The target is a bacteriocin immunity protein from Streptococcus, or possibly one domain of it. Its binding site is a mostly helical surface where exposed aromatic and aliphatic side chains lie among lysines and acidic residues.

Target sequence: MPQSKNEQDKKVLSVVQELSQLLIGYKYDEAWGKAGELSGLLKNTESLTLPSYMLDMLKQHLKSYYYQQEQVNKSHKAQLAIGHKLEDFQ

Starting nanobody (VHH) sequence: EVQLVESGGGVVQPGRSLRLSCAASGFTFSQYGMHWVRQAPGKGLEWIGNIDPLDFISYNPSLKSLVTISRDDSTNTLYLQMNSLRAEDTAIYYCARDGPYSPRIEYWGKGTLVTVSS

A model of the two together, with the target as the first chain:
């Protein structure tokens, strides 16, 4: 089976490692941005040669992550409704 | 620079459907969560829903039956499909993007007006 060097595969794995290190280090603001970067890379699967079971597992972990973040951010969405009244646009 | 440009607003009869578009530029669209927010005349902002980079969608429960959010990363476009429109759906509809460090909305379009009237 040919093994090709794929720069996008390396990018995915590097971003996964960076995200893991950010979460271990409690750097949640940076982790949010890194998760977005990983998500973008995983949506462009035609440029990737990683096994599909690995891509699916990464997507599943990201789905869990986003679900958890939506629960945490419920109060922010309520504050958005309160904090952006009509006068804020005048 | 980040730009969000809404379109598709206008006058529409009650009971009809309308699809709004938001053209995004100046950032890697596929990496950001996107939101729809509306503001009826004389009212505060009302969050409609969001779609994350992997296409998970959350809706305001009071609007869930009315709306469908989607995105097309190949055209950098966010969509809002609205069905069975009512007069109370008259509002300016805004496209918005998450910030780079949090799920907080940090960038706004200038809005598109939807008027639901006979």
């Amino acid at each position: 089976m040919p093994q090709s060097k794929n720069e996008q595969d390396k990018k995915v794995l590097s971003v996964v490692q960076e995200l893991s290190q950010l979460l271990i280090g409690y750097k949640y603001d940076e982790a949010w941005g890194k998760a977005g970067e990983l998500s973008g890379l995983l949506k462009n699967t035609e440029s990737l040669t990683l096994p599909s079971y690995m891509l699916d597992m990464l997507k599943q972990h990201l789905k869990s992550y986003y679900y958890q973040q939506e629960q945490v951010n419920k109060s922010h969405k309520a504050q958005l409704a309160i904090g952006h009244k009509l006068e804020d646009f005048q | 620079e980040v730009q969000l440009v809404e379109s598709g607003g206008g006058v529409v009869q009650p009971g009809r459907s309308l699809r709004l578009s938001c053209a995004a530029s100046g950032f890697t669209f596929s990496q950001y969560g996107m939101h729809w927010v509306r503001q009826a005349p004389g009212k505060g902002l009302e969050w409609i829903g969001n779609i994350d980079p992997l296409d998970f969608i959350s809706y305001n429960p009071s609007l869930k039956s009315l709306v469908t959010i989607s995105r097309d990363d190949s055209t950098n476009t966010l969509y809002l499909q609205m069905n069975s429109l009512r007069a109370e759906d008259t509002a300016i509809y805004y496209c918005a993007r998450d910030g780079p460090y949090s799920p907080r909305i940090e960038y706004w379009g200038k809005g598109t007006l939807v008027t639901v009237s006979s």

All structures and binding outcomes here were computed, and none rests on a measured affinity. Residues are numbered sequentially along each chain, without an antibody numbering scheme.

In the starting model, the binder's CDR1 lay against target Gly36 and Glu37, CDR2 reached target Lys43, Tyr66 and Glu70, and CDR3 ran from target Trp32 to His76 and Leu80. Each design was made from, and compared with, the best one so far, called the template.

## Design 1: N50G

The replacement N50G in CDR2 left computed binding about level. Binder Asn50 had made a hydrogen bond to target Glu70, whereas glycine held no steady contact, and binder Leu54 also came away from target Lys43. The hydrogen bond may have been worth little, as is common when water can satisfy both partners. The starting design remained the template.

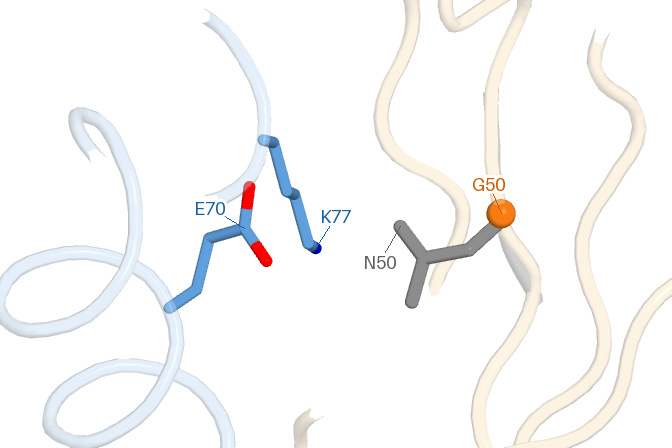
N50G near target Glu70 and Lys77, with the old side chain in gray, the new residue in orange and target residues in blue. Throughout, dashed lines are the polar contacts of just the one model drawn; some don't hold up in repeat predictions, and the text doesn't count them.

## Design 2: Y101H

With Y101H in CDR3, computed binding went down. Binder Tyr101 had only grazed target Asp29 and Trp32, yet the histidine variant could not be placed reliably on the target. Such light contacts do not explain the loss, though the larger ring may have helped shape the loop. Tyrosine stayed.

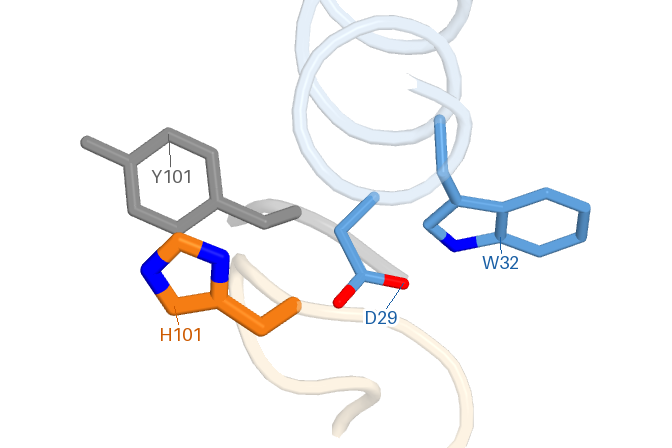
Y101H beside target Asp29 and Trp32.

## Design 3: D55F, S58D, G99D

Combining D55F and S58D in CDR2 with G99D in CDR3 was computed to be unfavorable, and the set was dropped. In the template, binder Asp55 formed a salt bridge with target Lys43, Ser58 brushed target Glu70 and Lys77, and the Gly99 backbone hydrogen-bonded to target Trp32. The variant had no dependable pose. Removing the charge pair, putting an acid near Glu70 or crowding the glycine position could each have contributed.

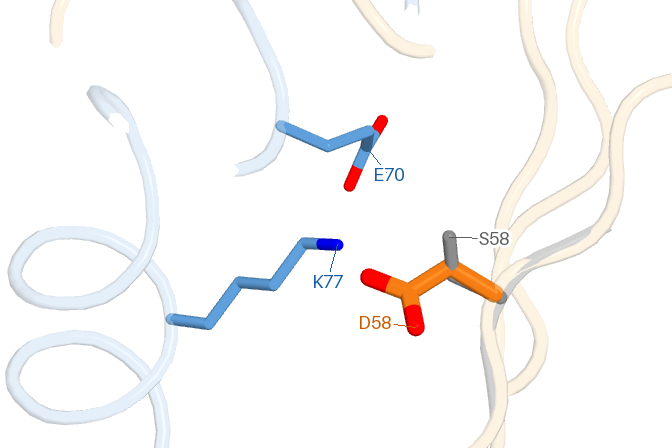
S58D laid onto the template's pose, with target Glu70 and Lys77.

## Design 4: Q31R, S58K, Y101K

Computed binding fell when Q31R, S58K and Y101K put a basic residue in each CDR. Binder Gln31 had rested against target Gly36 and Glu37, while the other two positions made only marginal contact. The new complex was too uncertain to read. Added positive charge may suit this lysine-bearing surface poorly, but no single replacement could be blamed, and none was kept.

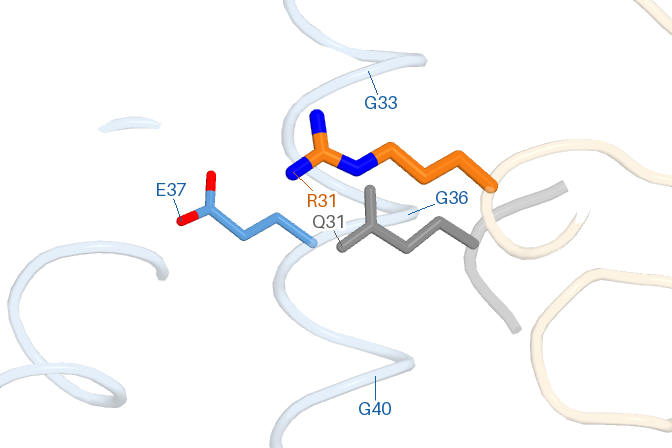
Q31R with target Gly33, Gly36, Glu37 and Gly40.

## Design 5: Q31E, P100K

Computed binding went up with Q31E in CDR1 and P100K in CDR3, and this design became the template. Binder Glu31 lay against target Gly36 and Glu37, as glutamine had. Binder Pro100 had only skimmed target Asp29, Trp32 and Gly33, but Lys100 made a backbone-to-backbone hydrogen bond with Gly33. Proline lacks an amide hydrogen and restricts the chain, so removing it plausibly allowed that bond, although neither replacement was tested alone.

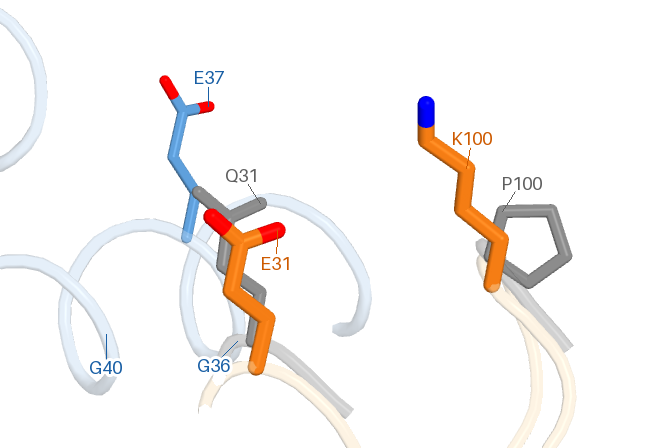
Q31E and P100K, with target Gly36, Glu37 and Gly40.

## Design 6: E31D

Shortening the CDR1 acid through E31D was computed to be unfavorable. Binder Asp31 still met target Gly36 but no longer reached Glu37. Because the charge was unchanged, the extra methylene of glutamate probably mattered for spanning this stretch of helix. The template kept Glu31.

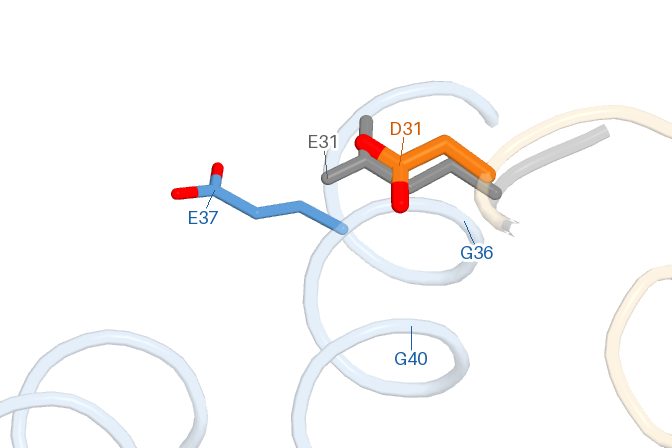
E31D opposite target Gly36, Glu37 and Gly40.

## Design 7: E31L

At the same position, E31L lowered computed binding and was set aside. Binder Leu31 made only glancing contact with target Gly36 and Gly40, giving up glutamate's packing on Gly36 and Glu37. Together with the aspartate result, this suggested a preference for a long, polar side chain. Charge attraction was an unlikely reason, since target Glu37 is itself acidic.

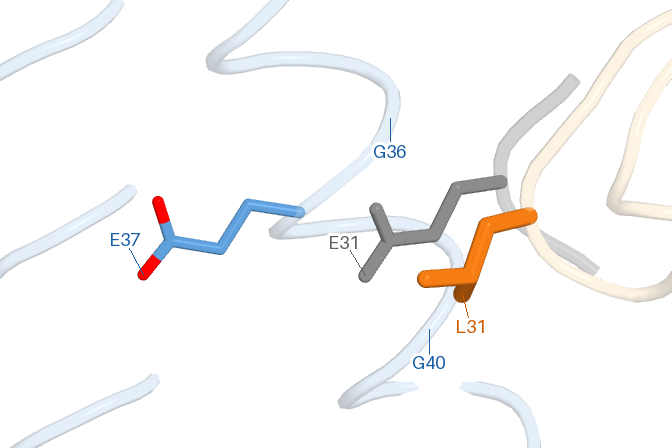
E31L opposite target Gly36, Glu37 and Gly40.

## Design 8: S102I

The CDR3 replacement S102I was computed to be unfavorable. The backbone of binder Ser102 had hydrogen-bonded to target Trp32, which Ile102 scarcely touched. A side chain can govern a bond it takes no part in, and bulky, beta-branched isoleucine may have shifted the main chain out of position. Serine was retained.

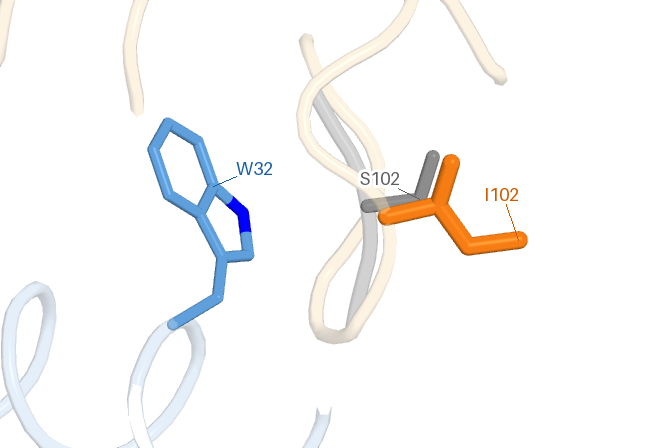
S102I next to target Trp32.

## Design 9: N50K, L54Q

Pairing N50K with L54Q in CDR2 sent computed binding sharply down, so the template stood. Binder Asn50 had been in light contact with target Glu70 and Lys77, and Leu54 had packed against target Ser39 and Leu62. No reliable pose emerged for the variant. Glutamine may have spoiled a hydrophobic contact, or the new lysine may have been repelled by target Lys77.

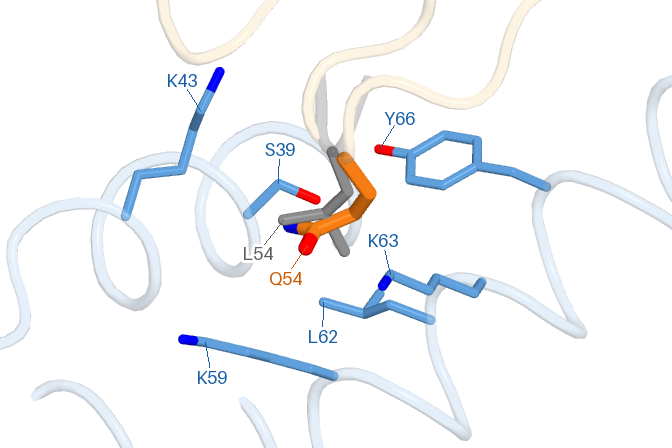
L54Q laid onto the template's pose, among target Ser39, Lys43, Lys59, Leu62, Lys63 and Tyr66.

## Design 10: S30Y, I105Y

Introducing tyrosines through S30Y in CDR1 and I105Y in CDR3 was computed to be strongly unfavorable. In the template, binder Ser30 just reached target Gly40 and Lys43, and Ile105 just reached target Leu80. Light contact need not mean spare room, and either ring may have been too large, but the pose was too uncertain to tell. Neither was carried forward.

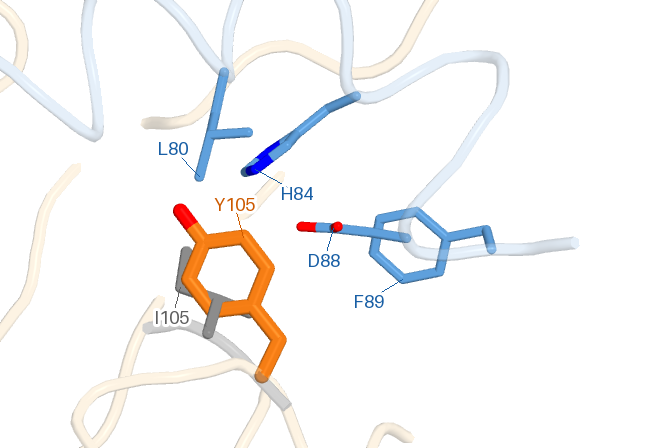
I105Y with target Leu80, His84, Asp88 and Phe89.

## Design 11: Y32F, D52A, K100R

Together, Y32F in CDR1, D52A in CDR2 and K100R in CDR3 raised computed binding and gave a new template. Binder position 32 had no steady target contact before or after, Ala52 met target Tyr66 as aspartate had, and Arg100 preserved the backbone bond to target Gly33.

The differences lay elsewhere. Binder Ser30, Leu45 and Leu54 gained packing on target Lys43, Leu86 and Lys59, respectively. Target Lys43 lost its hydrogen bond to the binder's Pro53 backbone, but was also no longer close to the like charge of binder Arg71. A small resettling of the interface may explain the gain, which could not be assigned to one replacement.

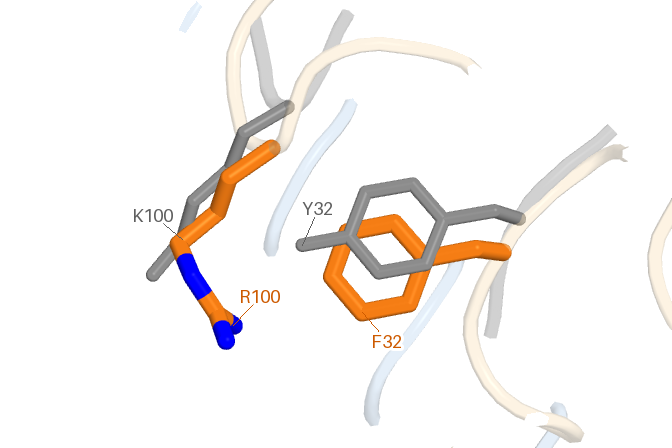
K100R and Y32F, with no target residue close enough to be drawn.

## Design 12: A52Y

On its own, A52Y in CDR2 was computed to be favorable and entered the template. Where binder Ala52 had touched only target Tyr66, tyrosine packed against Trp32, Tyr66 and Glu70 and hydrogen-bonded to Glu70. Binder Asn50 and Ser58 gained hydrogen bonds to target Lys77 and Glu70, respectively, while Pro53 left target Ser39 and Leu54 left target Lys59. Tyrosine appeared to suit this mixed patch by offering a ring to the aromatic residues and a hydroxyl to the acid.

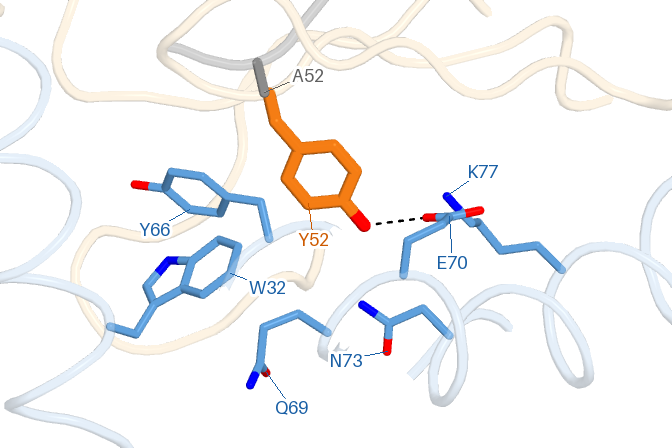
A52Y among target Trp32, Tyr66, Gln69, Glu70, Asn73 and Lys77.

## Design 13: D98L

After D98L in CDR3, computed binding dropped steeply. Both binder Asp98 and Leu98 packed against target Trp32. Elsewhere, binder Pro53 regained target Ser39, and Leu54 traded target Lys63 for Lys59. These contacts do not account for so large a loss. The aspartate, which was kept, may have supported the conformation of CDR3.

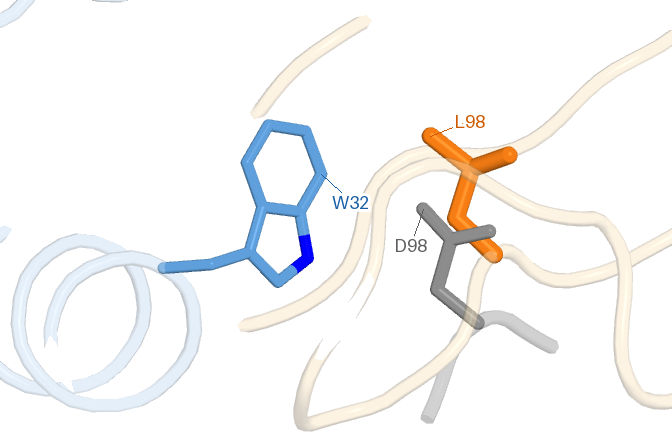
D98L beside target Trp32.

## Design 14: E31N, R100G, Y101N

The combination of E31N in CDR1 with R100G and Y101N in CDR3 was computed to be highly unfavorable and was not adopted. Binder Glu31 had contacted target Gly36 and Glu37, Arg100 had bonded through its backbone to target Gly33, and Tyr101 had leaned on target Asp29. The variant lacked a trustworthy pose. Shorter side chains could have sacrificed packing, and glycine could have loosened the loop.

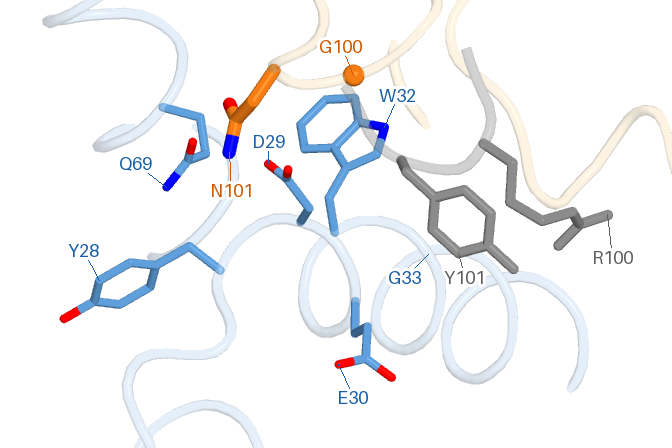
Y101N and R100G laid onto the template's pose, with target Tyr28, Asp29, Glu30, Trp32, Gly33 and Gln69.

## Design 15: R104K

Computed binding was essentially unchanged by R104K in CDR3. Binder Arg104 had brushed target Phe89 and Gln90, while lysine found no lasting partner, and binder Pro53 picked up target Ser39. Exchanging one basic residue for another apparently mattered little at this loosely engaged position. The template kept arginine.

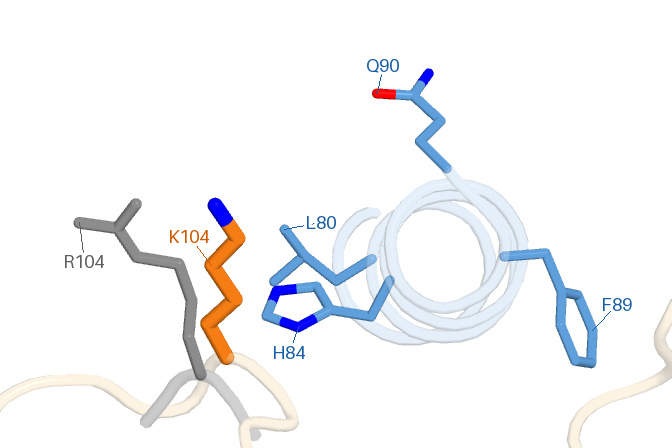
R104K near target Leu80, His84, Phe89 and Gln90.

## Design 16: Y52N, Y101N, S102N

With Y52N in CDR2 and Y101N and S102N in CDR3, computed binding went far down. Binder Asn52 held on to target Tyr66 but lost Trp32 and Glu70. Binder Asn101 only skimmed target Asp29 and Trp32, whereas Asn102 maintained the backbone bond to Trp32. Neighboring contacts shifted both ways, with binder Pro53 gaining target Ser39 and Lys43, and Phe56 losing target Tyr67, among other changes. Removal of the two rings seemed the likeliest cause, though it was not isolated. The template stood.

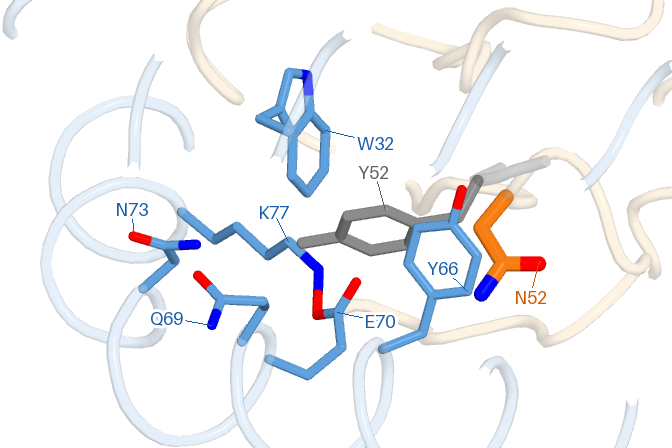
Y52N among target Trp32, Tyr66, Gln69, Glu70, Asn73 and Lys77.

## Design 17: H35W

The CDR1 replacement H35W raised computed binding and was carried forward. Binder His35 had made no steady target contact, but tryptophan reached target Asn73, His76, Lys77 and Leu80 along one face of a helix. Binder Leu45, in the framework, added packing on target Leu80 and His84, and Tyr52 added a hydrogen bond to target Asn73. The broad indole probably filled space that histidine had left open.

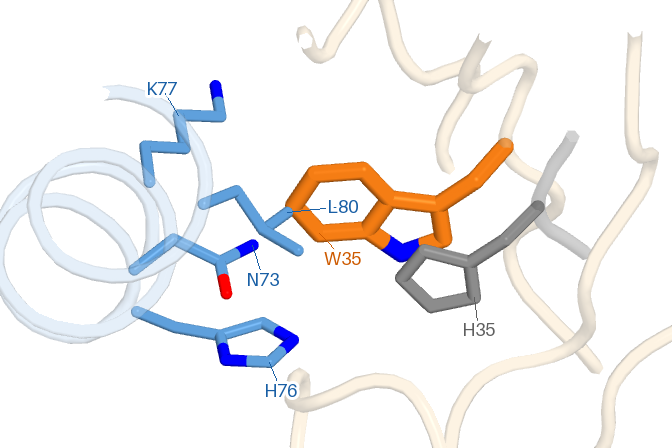
H35W facing target Asn73, His76, Lys77 and Leu80.

## Design 18: F56Y, R100L, I105T

Making F56Y in CDR2 alongside R100L and I105T in CDR3 was computed to be very unfavorable, and all three were discarded. Binder Phe56 had rested on target Tyr66 and Tyr67, and the Arg100 backbone had bonded to target Gly33. Binder Ile105 had combined a backbone bond to target His76 with packing on Leu80. Threonine would offer that leucine less nonpolar surface, but without a credible pose the cause remained open.

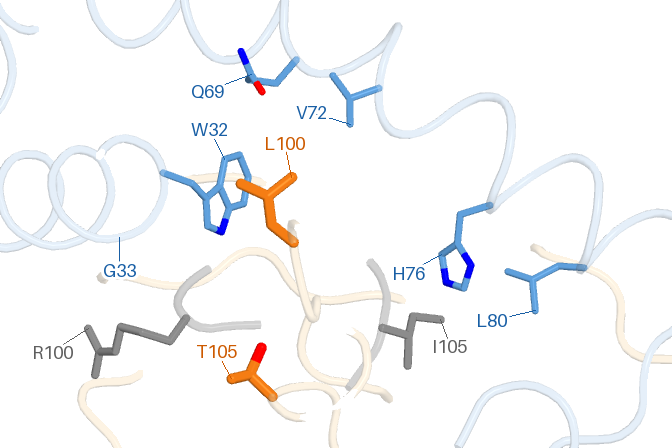
R100L and I105T, with target Trp32, Gly33, Gln69, Val72, His76 and Leu80.

## Design 19: Y52T

Under Y52T in CDR2, computed binding went down. Binder Thr52 touched only target Tyr66, losing tyrosine's packing on Trp32 and Glu70 and its hydrogen bonds to Glu70 and Asn73. Binder Pro53 recovered contacts with target Ser39 and Lys43, but binder Arg71 again approached that lysine, and Phe56 left target Tyr66. Threonine's hydroxyl was presumably no substitute without the ring's reach, and tyrosine stayed.

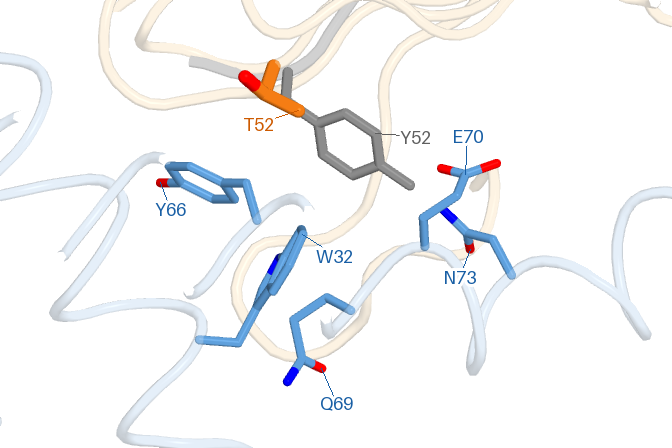
Y52T among target Trp32, Tyr66, Gln69, Glu70 and Asn73.

## The final design and the target's preferences

Design 17 was the best overall, with a confidently modelled interface and computed binding far above that of the start. Its net replacements were Q31E, Y32F, H35W, D52Y and P100R.

Final sequence: EVQLVESGGGVVQPGRSLRLSCAASGFTFSEFGMWWVRQAPGKGLEWIGNIYPLDFISYNPSLKSLVTISRDDSTNTLYLQMNSLRAEDTAIYYCARDGRYSPRIEYWGKGTLVTVSS

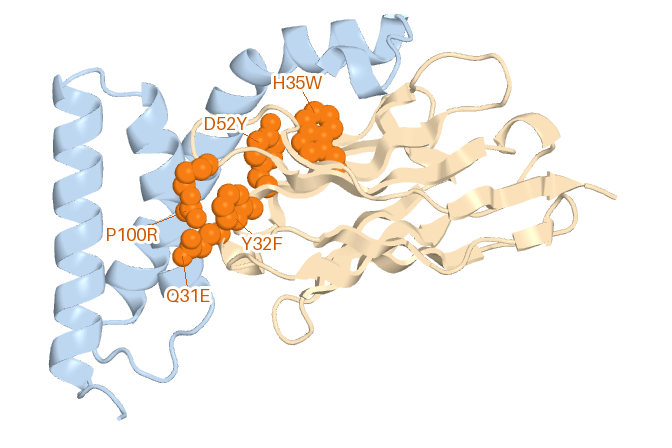
The final complex, with the target in pale blue, the binder in pale orange and side chains that differ from the start as orange spheres.

The predictions favored large aromatic residues at two binder positions, each supported by a single replacement. Tyr52 spanned target Trp32 and Tyr66 while bonding to Glu70 and Asn73, and Trp35 covered the target helix from Asn73 to Leu80. At binder position 31, glutamate was preferred to a shorter acid or to leucine.

In CDR3, the favored designs presented backbone groups to target Trp32, Gly33 and His76, using binder Gly99, lysine or arginine at 100, Ser102 and Ile105. Binder Asp98 and Tyr101 mattered more than their contacts suggested. The best model also kept binder Asp55 and Asp73 paired with target Lys43, and hydrophobic Leu54 and Phe56 against target Leu62 and Tyr66, respectively, though none of these was varied alone. Binder positions 50 and 104 tolerated glycine and lysine, respectively, without gain.

The predictions argued against shrinking binder Tyr52 or Tyr101, and against branched hydrophobic residues at 31, 98 or 102. Added bulk was favored where it reached new target surface while leaving the CDR3 backbone bonds intact.